Scientist: The target is undecaprenyl-diphosphate phosphatase from Alteromonadales: MLLVKITQLDHAIFKGLFKPNAPKWWQHLFVNLSRTGDGVVYLIFASWLLYQNDNNSLLMLNVLLLGFAIERPLYYLFKNLFKRTRPCNWQGGFSYIKPSDQFSLPSGHSAAAWLFATVLGFFYPQLWPLLMLWASSVAVSRVMLGVHYPVDIILGSIMGYGCAHLSLQITGAL

The starting antibody Fv, numbered sequentially along each chain: VH: DVQLQESGPSLVKPSQTLSLTCSVTGDSVAAGYWSWIRKFPGNRLEYMGYVLLLGQALYNPSLKSRISITRDTSKNQYYLDLNSVTTEDTATYYCANVHFDYWGQGTLVTVSA VL: DIVLTQSPATLSVTPGNSVSLSCRASQSVDTRLHWYQQKSHESPRLLIKAATTLMSGIPSRFSGSGSGTDFTLSINSVETEDFGMYFCQQKLPYKITFGGGTKLEIK

Folding the sequences together gives this model.
Amino acid sequence: MLLVKITQLDHAIFKGLFKPNAPKWWQHLFVNLSRTGDGVVYLIFASWLLYQNDNNSLLMLNVLLLGFAIERPLYYLFKNLFKRTRPCNWQGGFSYIKPSDQFSLPSGHSAAAWLFATVLGFFYPQLWPLLMLWASSVAVSRVMLGVHYPVDIILGSIMGYGCAHLSLQITGAL
Amino acid sequence: DVQLQESGPSLVKPSQTLSLTCSVTGDSVAAGYWSWIRKFPGNRLEYMGYVLLLGQALYNPSLKSRISITRDTSKNQYYLDLNSVTTEDTATYYCANVHFDYWGQGTLVTVSA
Amino acid sequence: DIVLTQSPATLSVTPGNSVSLSCRASQSVDTRLHWYQQKSHESPRLLIKAATTLMSGIPSRFSGSGSGTDFTLSINSVETEDFGMYFCQQKLPYKITFGGGTKLEIK
């Protein structure tokens, strides 16, 4: 009963947010926002941390690597446990981008972005408002592009935040 | 449960290398982050550095040119090497986990001719 | 680098009286300040985590307060077992520093 009502609300919110006939500027906006949360961006940043090779950079790299090492197995576990159909794969649905895998829950981009923002916000507290705005923008872009429901984004964000915090504790940074 | 034990020489001559071993029981050296701290005769504590999960070490910048912290996961031990010691390096050396909630008993190392 | 200044350097107290130990940071460490006790011939022991959180097994007569740059460790009704050295310690990402210590001794 409760799960059915949550799913119905989630689908209703998605329909209110997703624009099936969005203008090209809107499409470019959210595609580019989503791309800032791609794995290649994190690899470039990791390479820059290795190049810096100072104590803060090496610690941050370790926190990030451990955080993703926790988050990636949880991501695959939850994908295979819930097997949620994406909005674009529902009858009559479509998306502005090709999804990376079959299942919707949780959002990988949302989890990765919030993990990254949480770790960087710990090391650079002055940047925290910008990092939150960026991570939220990456997460919301997945709904606007038609590949995730709002619940996918929320749970992904919570998972990413939690994995970042756990990694900070394990490494002794926190 | 977790126990740390320092071992090594109690006397080292100036200009030589101070080498200490920390033996860990009740936890795995490979799965944790492990540090060295020293206490000088005036009761001043100094953090020396710690080893990361991948085997790299982060060092106190004041010691960076002289310090090495390494580990041997097969023996469940980690090590401190401090090069070119002087009498100012006379201190009690402790091993501890990264959260400083488990400490070894400490070992006094005296540097004198 | 963050310098932690503890005062006083030595505090003499009669058992049963209450004391406060001060730790001042050269810049804000928010609430990431920790308190340790070290008795003679023993290893340091963590008393207070994150300025105010009393560790398991530590008597309730110990308490911590403060944030930012000014921190206080309070001991209500000092007992003879409480004499020794007290250190504050801060941990920003990697920049781990200890205060100079306060010696608590019998008057």

All structures and binding effects are computed by a model, not measured.

What happens with heavy L52W and L58F?

Colleague: Heavy Leu52 rests on target Asn62, and heavy Leu58 on target Asn55, Leu58 and Leu59. By the model, this variant is far less likely to bind than the start. No reliable pose emerges, so perhaps one or both rings are too bulky.

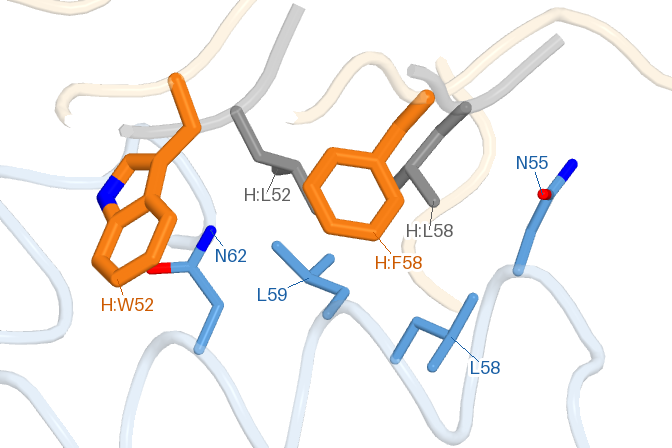
Heavy L52W and L58F near target Asn55, Leu58, Leu59 and Asn62, with old side chains gray, new ones orange and target residues blue. Only one of the repeated predictions is pictured each time, with dashes for its possible hydrogen bonds; the text goes by what most predictions agree on, which may be fewer bonds.

Scientist: Back at the start, what about heavy L54F and Y59F?

Colleague: Heavy Leu54 grazes target Asn62 and Leu65, and heavy Tyr59 hydrogen-bonds to target Asn55. Predicted binding hardly changes. Heavy Phe54 settles against target Leu65, and the hydrogen bond survives, presumably because it uses the binder's backbone.

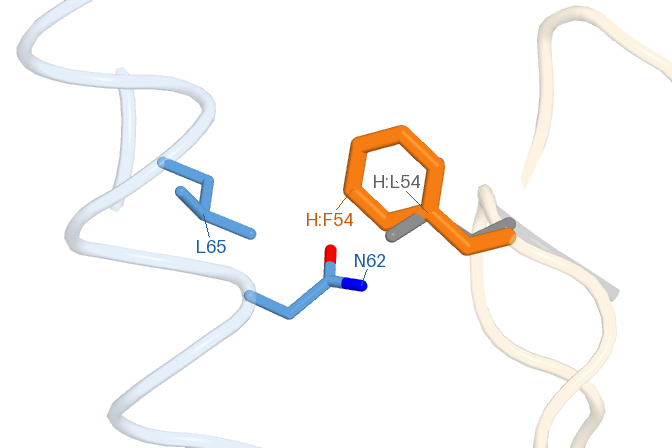
Heavy L54F beside target Asn62 and Leu65.

Scientist: And heavy L58V with light T52S?

Colleague: Heavy Leu58 covers target Asn55, Leu58 and Leu59, while light Thr52 has no lasting contact. The model finds binding about as likely. Serine stays uninvolved and valine keeps only target Asn55. New contacts may compensate: heavy Leu52 reaches target Leu59, and light Tyr94 reaches target Phe123.

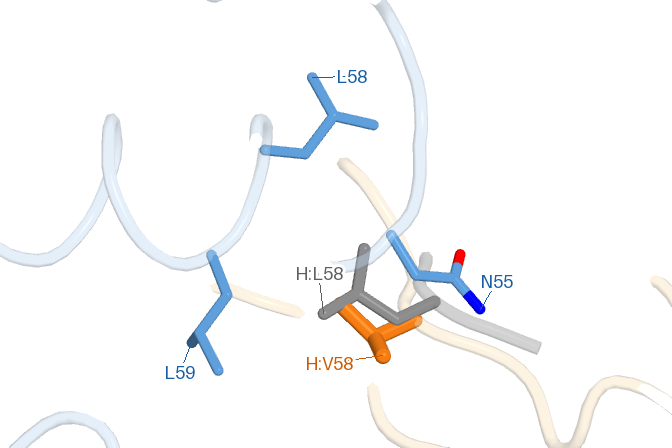
Heavy L58V with target Asn55, Leu58 and Leu59.

Scientist: What about heavy L54M with light P93L?

Colleague: Heavy Leu54 skims target Asn62 and Leu65, and light Pro93 lies against target Phe122 and Phe123. The predicted chance of binding holds steady. Methionine presses on target Leu65, while light Leu93 adds target Leu59 and a backbone hydrogen bond with target Ala173. Losing heavy Tyr59's bond to target Asn55 may offset this.

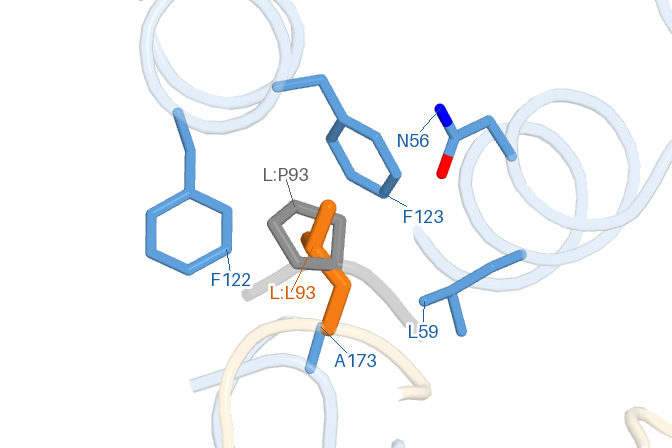
Light P93L among target Leu59, Phe122, Phe123 and Ala173.

Scientist: Heavy L53M and light Y94H?

Colleague: Heavy Leu53 brushes target Asn62 and Leu66, and light Tyr94 rests on target Asn55. Binding is about equally likely by the model. Methionine remains peripheral. Histidine adds a hydrogen bond to target Asn56, which may merely replace one with water.

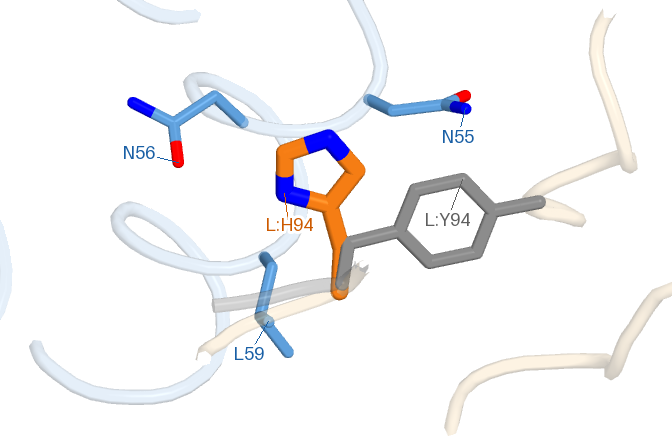
Light Y94H near target Asn55 and Asn56.

Scientist: What do light P93I and Y94F do?

Colleague: The proline contacts target Phe122 and Phe123, and the tyrosine target Asn55. The prediction stays level. Isoleucine only grazes the target, while phenylalanine shifts onto target Asn56, Leu59 and Phe123, and heavy Tyr50 bonds to target Thr171's backbone. Gains and losses may cancel.

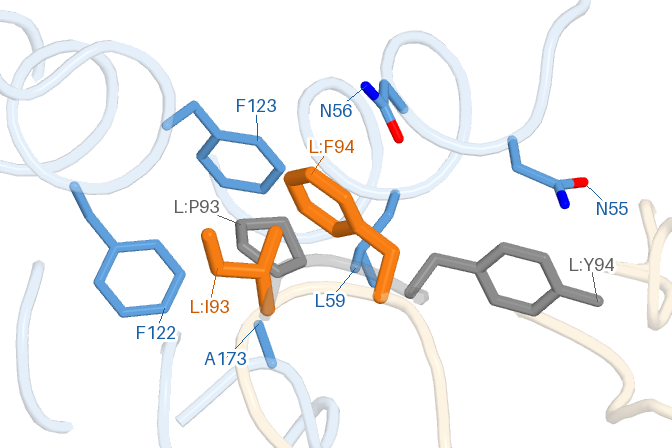
Light P93I and Y94F with target Asn55, Asn56, Leu59, Phe122 and Phe123.

Scientist: How about heavy Y33F and L53Y?

Colleague: Heavy Tyr33 sits against target Ile170 and Thr171, and heavy Leu53 skims target Asn62 and Leu66. The model makes this variant less likely to bind than the start. Both new rings pack against those same partners, so the contacts don't explain the loss.

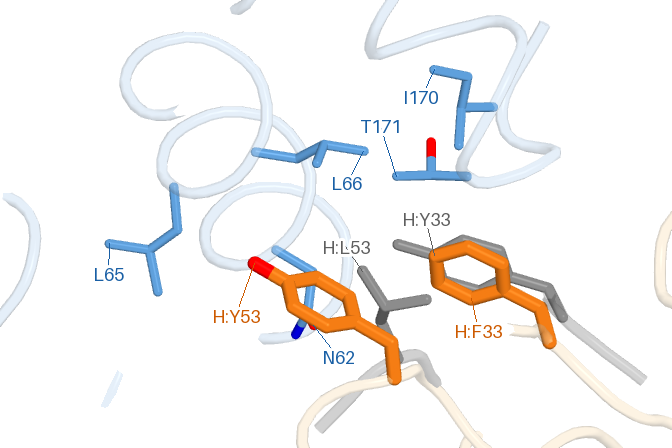
Heavy Y33F and L53Y near target Asn62, Leu66, Ile170 and Thr171.

Scientist: And light K91H with P93L?

Colleague: Light Lys91 hydrogen-bonds to target Gly172's backbone, and light Pro93 meets target Phe122 and Phe123. Modelled binding is essentially unchanged. Both replacements preserve those contacts, suggesting histidine can stand in as a hydrogen-bond donor.

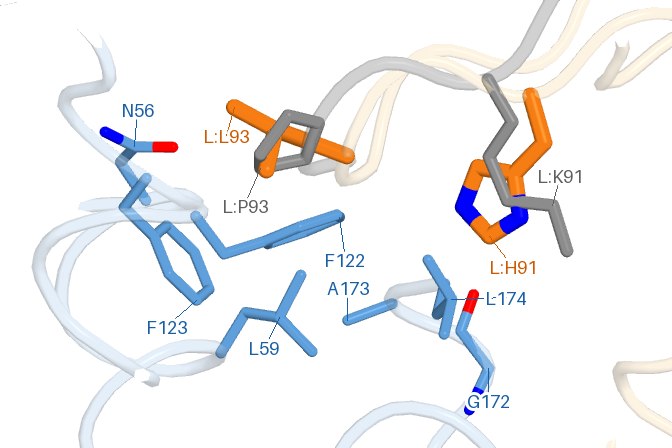
Light K91H and P93L beside target Phe122, Phe123 and Gly172.

Scientist: What about heavy Q56Y and H99K?

Colleague: Heavy Gln56 brushes target Leu58 and Asn62, and heavy His99 bonds to target Gln169's backbone. Binding becomes less likely, by the model. Tyrosine scarcely reaches target Leu50, and lysine loses the bond, which may outweigh heavy Leu53's new packing on target Leu66.

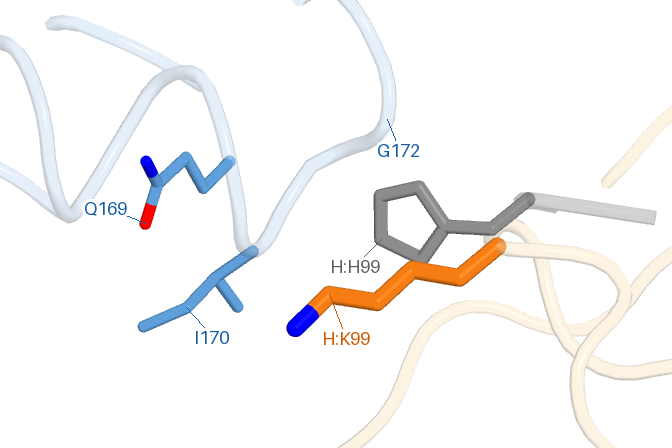
Heavy H99K near target Gln169 and Ile170.

Scientist: Heavy L54F with light Y94R?

Colleague: The leucine grazes target Asn62 and Leu65, and the tyrosine leans on target Asn55. The model rates binding about as likely as for the start, still the best design so far. Phenylalanine packs against target Leu65, but arginine only brushes target Asn56, possibly an even trade.

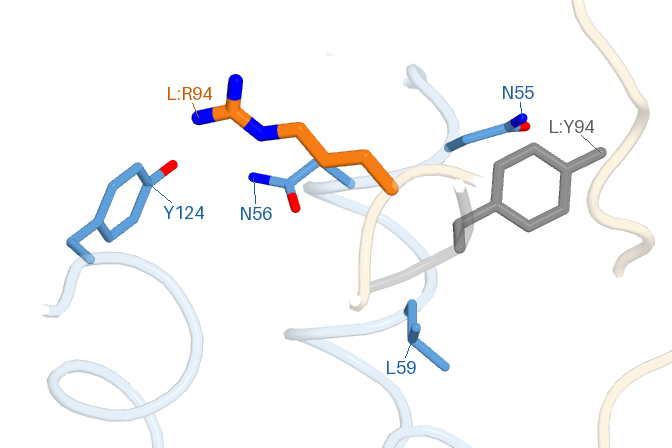
Light Y94R beside target Asn55 and Asn56.

Scientist: And heavy Q56F with light P93L?

Colleague: The glutamine skims target Leu58 and Asn62, and the proline contacts target Phe122 and Phe123. This variant is more likely to bind, by the model, and becomes the best design so far. Heavy Phe56 covers target Leu50 and Leu58, while light Leu93 keeps proline's partners and bonds backbone to backbone with target Ala173. Heavy Leu52 also gains target Leu59, and heavy Leu53's backbone bonds to target Asn62. Earlier variants with P93L were level, which hints at the phenylalanine's hydrophobic packing, though neither mutation is isolated.

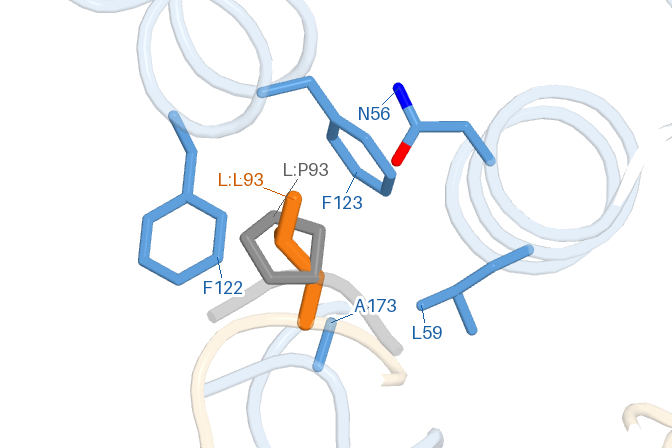
Light P93L with target Phe122, Phe123 and Ala173.

Scientist: On that design, what about heavy V98H and H99L?

Colleague: Heavy Val98 rests on target Gly172, and heavy His99 bonds to target Gln169's backbone. The predicted likelihood of binding falls. Heavy His98 merely grazes target Thr171 and Gly172, and heavy Leu99 has no stable contact. Leucine's side chain cannot hydrogen-bond, which probably contributes.

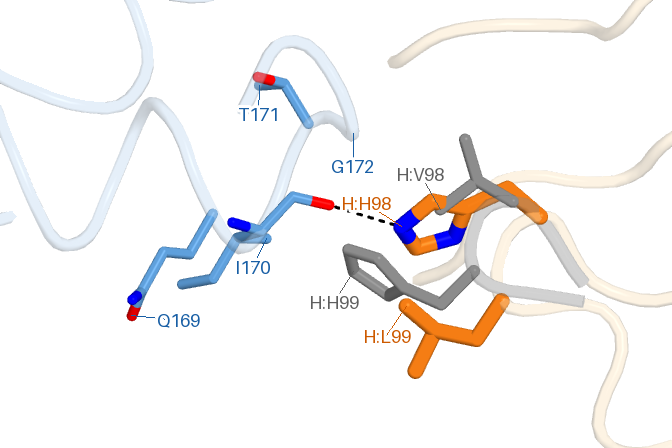
Heavy V98H and H99L near target Gln169, Thr171 and Gly172.

Scientist: Light K91P and Y94N?

Colleague: The lysine bonds to target Gly172, and the tyrosine now contacts target Asn55 and Asn56. The model finds this pair less likely to bind. Both replacements make only glancing contact, and heavy Tyr33 loses target Ile170. Proline's lack of a hydrogen-bond donor may be part of the cost.

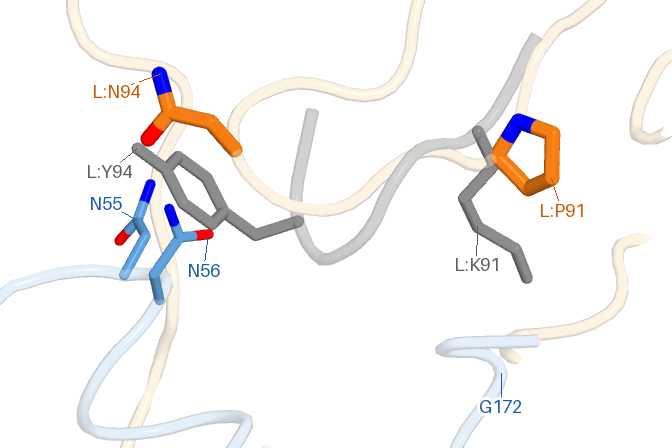
Light K91P and Y94N near target Asn55, Asn56 and Gly172, with the old binder laid onto the new pose.

Scientist: What about heavy Y33Q with light K91V?

Colleague: Heavy Tyr33 now bonds to target Asn62 besides touching target Ile170 and Thr171, and light Lys91 bonds to target Gly172. Binding is predicted to be less likely. Glutamine keeps the Asn62 bond and adds one to target Thr171's backbone, but valine disengages. Heavy Val98 and His99 also lose target Gly172 and Gln169, so a looser hold on that stretch may outweigh gains elsewhere.

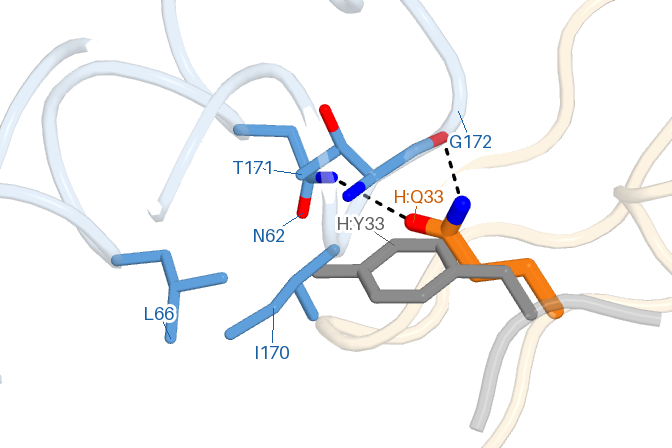
Heavy Y33Q among target Asn62, Ile170 and Thr171.

Scientist: And heavy L58I with light Y94A?

Colleague: Here the leucine contacts target Asn55 and Leu59, and the tyrosine target Asn55 and Asn56. The model judges binding more likely, making this the best design so far. Isoleucine keeps both partners and alanine keeps target Asn55, while light Leu93 gains target Asn56 and heavy Val98 gains target Thr171. Removing the ring may let neighbors settle closer, but either mutation could be responsible.

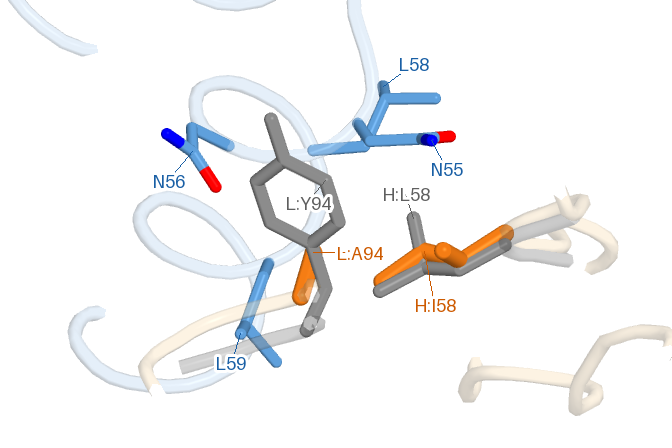
Heavy L58I and light Y94A with target Asn55, Asn56 and Leu59.

Scientist: From there, heavy Y33E and L54F?

Colleague: The tyrosine bonds to target Asn62 and touches target Ile170 and Thr171, while the leucine just reaches target Leu65. The modelled chance of binding rises, so both mutations are kept. Glutamate retains target Asn62 and Thr171, though heavy Tyr50 loses its bond to the latter. Heavy Phe54 covers target Asn62, Leu65 and Leu66, its backbone bonding to that asparagine, and heavy Leu53 and Phe56 gain leucine contacts. Broader hydrophobic packing may explain it, but earlier variants with L54F were level, so its partners probably matter.

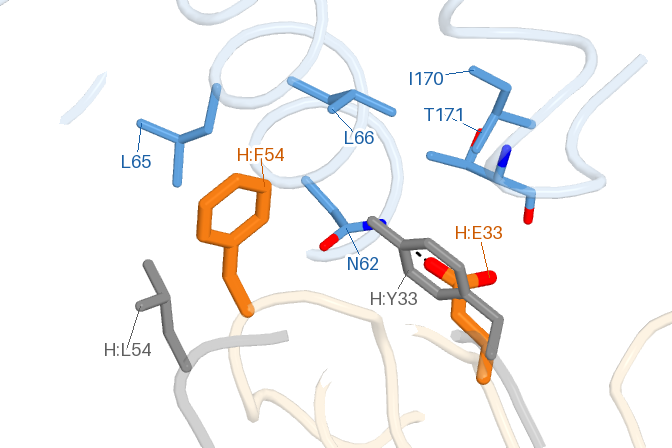
Heavy Y33E and L54F near target Asn62, Leu65, Leu66 and Thr171.

Scientist: What about heavy L53T with light K91N?

Colleague: Heavy Leu53 lies on target Leu66 and bonds through its backbone to target Asn62, while light Lys91 bonds to target Gly172. By the model, this variant is less likely to bind. Threonine adds a bond to target Asn62 but gives up target Leu66, and asparagine seems too short to keep lysine's bond. Lost packing at heavy Leu52, heavy Phe54 and light Ala94 may add to the cost.

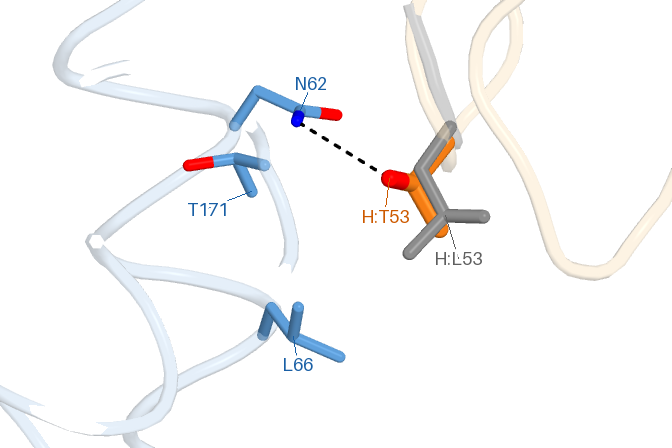
Heavy L53T beside target Asn62 and Leu66.

Scientist: Which design is best overall?

Colleague: The one carrying heavy Y33E, L54F, Q56F and L58I with light P93L and Y94A. Its predicted interface is confident, and the model finds it far more likely to bind than the start: VH: DVQLQESGPSLVKPSQTLSLTCSVTGDSVAAGEWSWIRKFPGNRLEYMGYVLLFGFAIYNPSLKSRISITRDTSKNQYYLDLNSVTTEDTATYYCANVHFDYWGQGTLVTVSA VL: DIVLTQSPATLSVTPGNSVSLSCRASQSVDTRLHWYQQKSHESPRLLIKAATTLMSGIPSRFSGSGSGTDFTLSINSVETEDFGMYFCQQKLLAKITFGGGTKLEIK

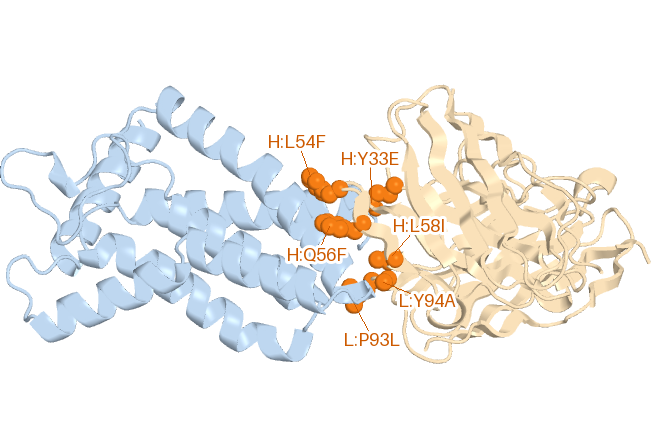
The final complex, target pale blue and binder pale orange, with side chains that differ from the start as orange spheres.

Scientist: What does this target want from a binder?

Colleague: The predictions favor a hydrophobic heavy CDR2 over the target's helical leucines: leucines at heavy 52 and 53, phenylalanines at 54 and 56, and isoleucine at 58. In light CDR3, they favor leucine at 93 against target Phe122 and Phe123, with a small alanine at 94, although both positions tolerate alternatives.

They also favor polar anchors. Heavy Glu33 and the heavy CDR2 backbone bond to target Asn62, heavy Tyr59's backbone to target Asn55, and a lysine or histidine at light 91 to target Gly172.

They disfavor large rings at heavy 52 and 58 together, heavy Y33F with L53Y, replacing heavy His99, and proline, valine or asparagine at light 91. Since the mutations come in pairs, each single-position preference remains an inference.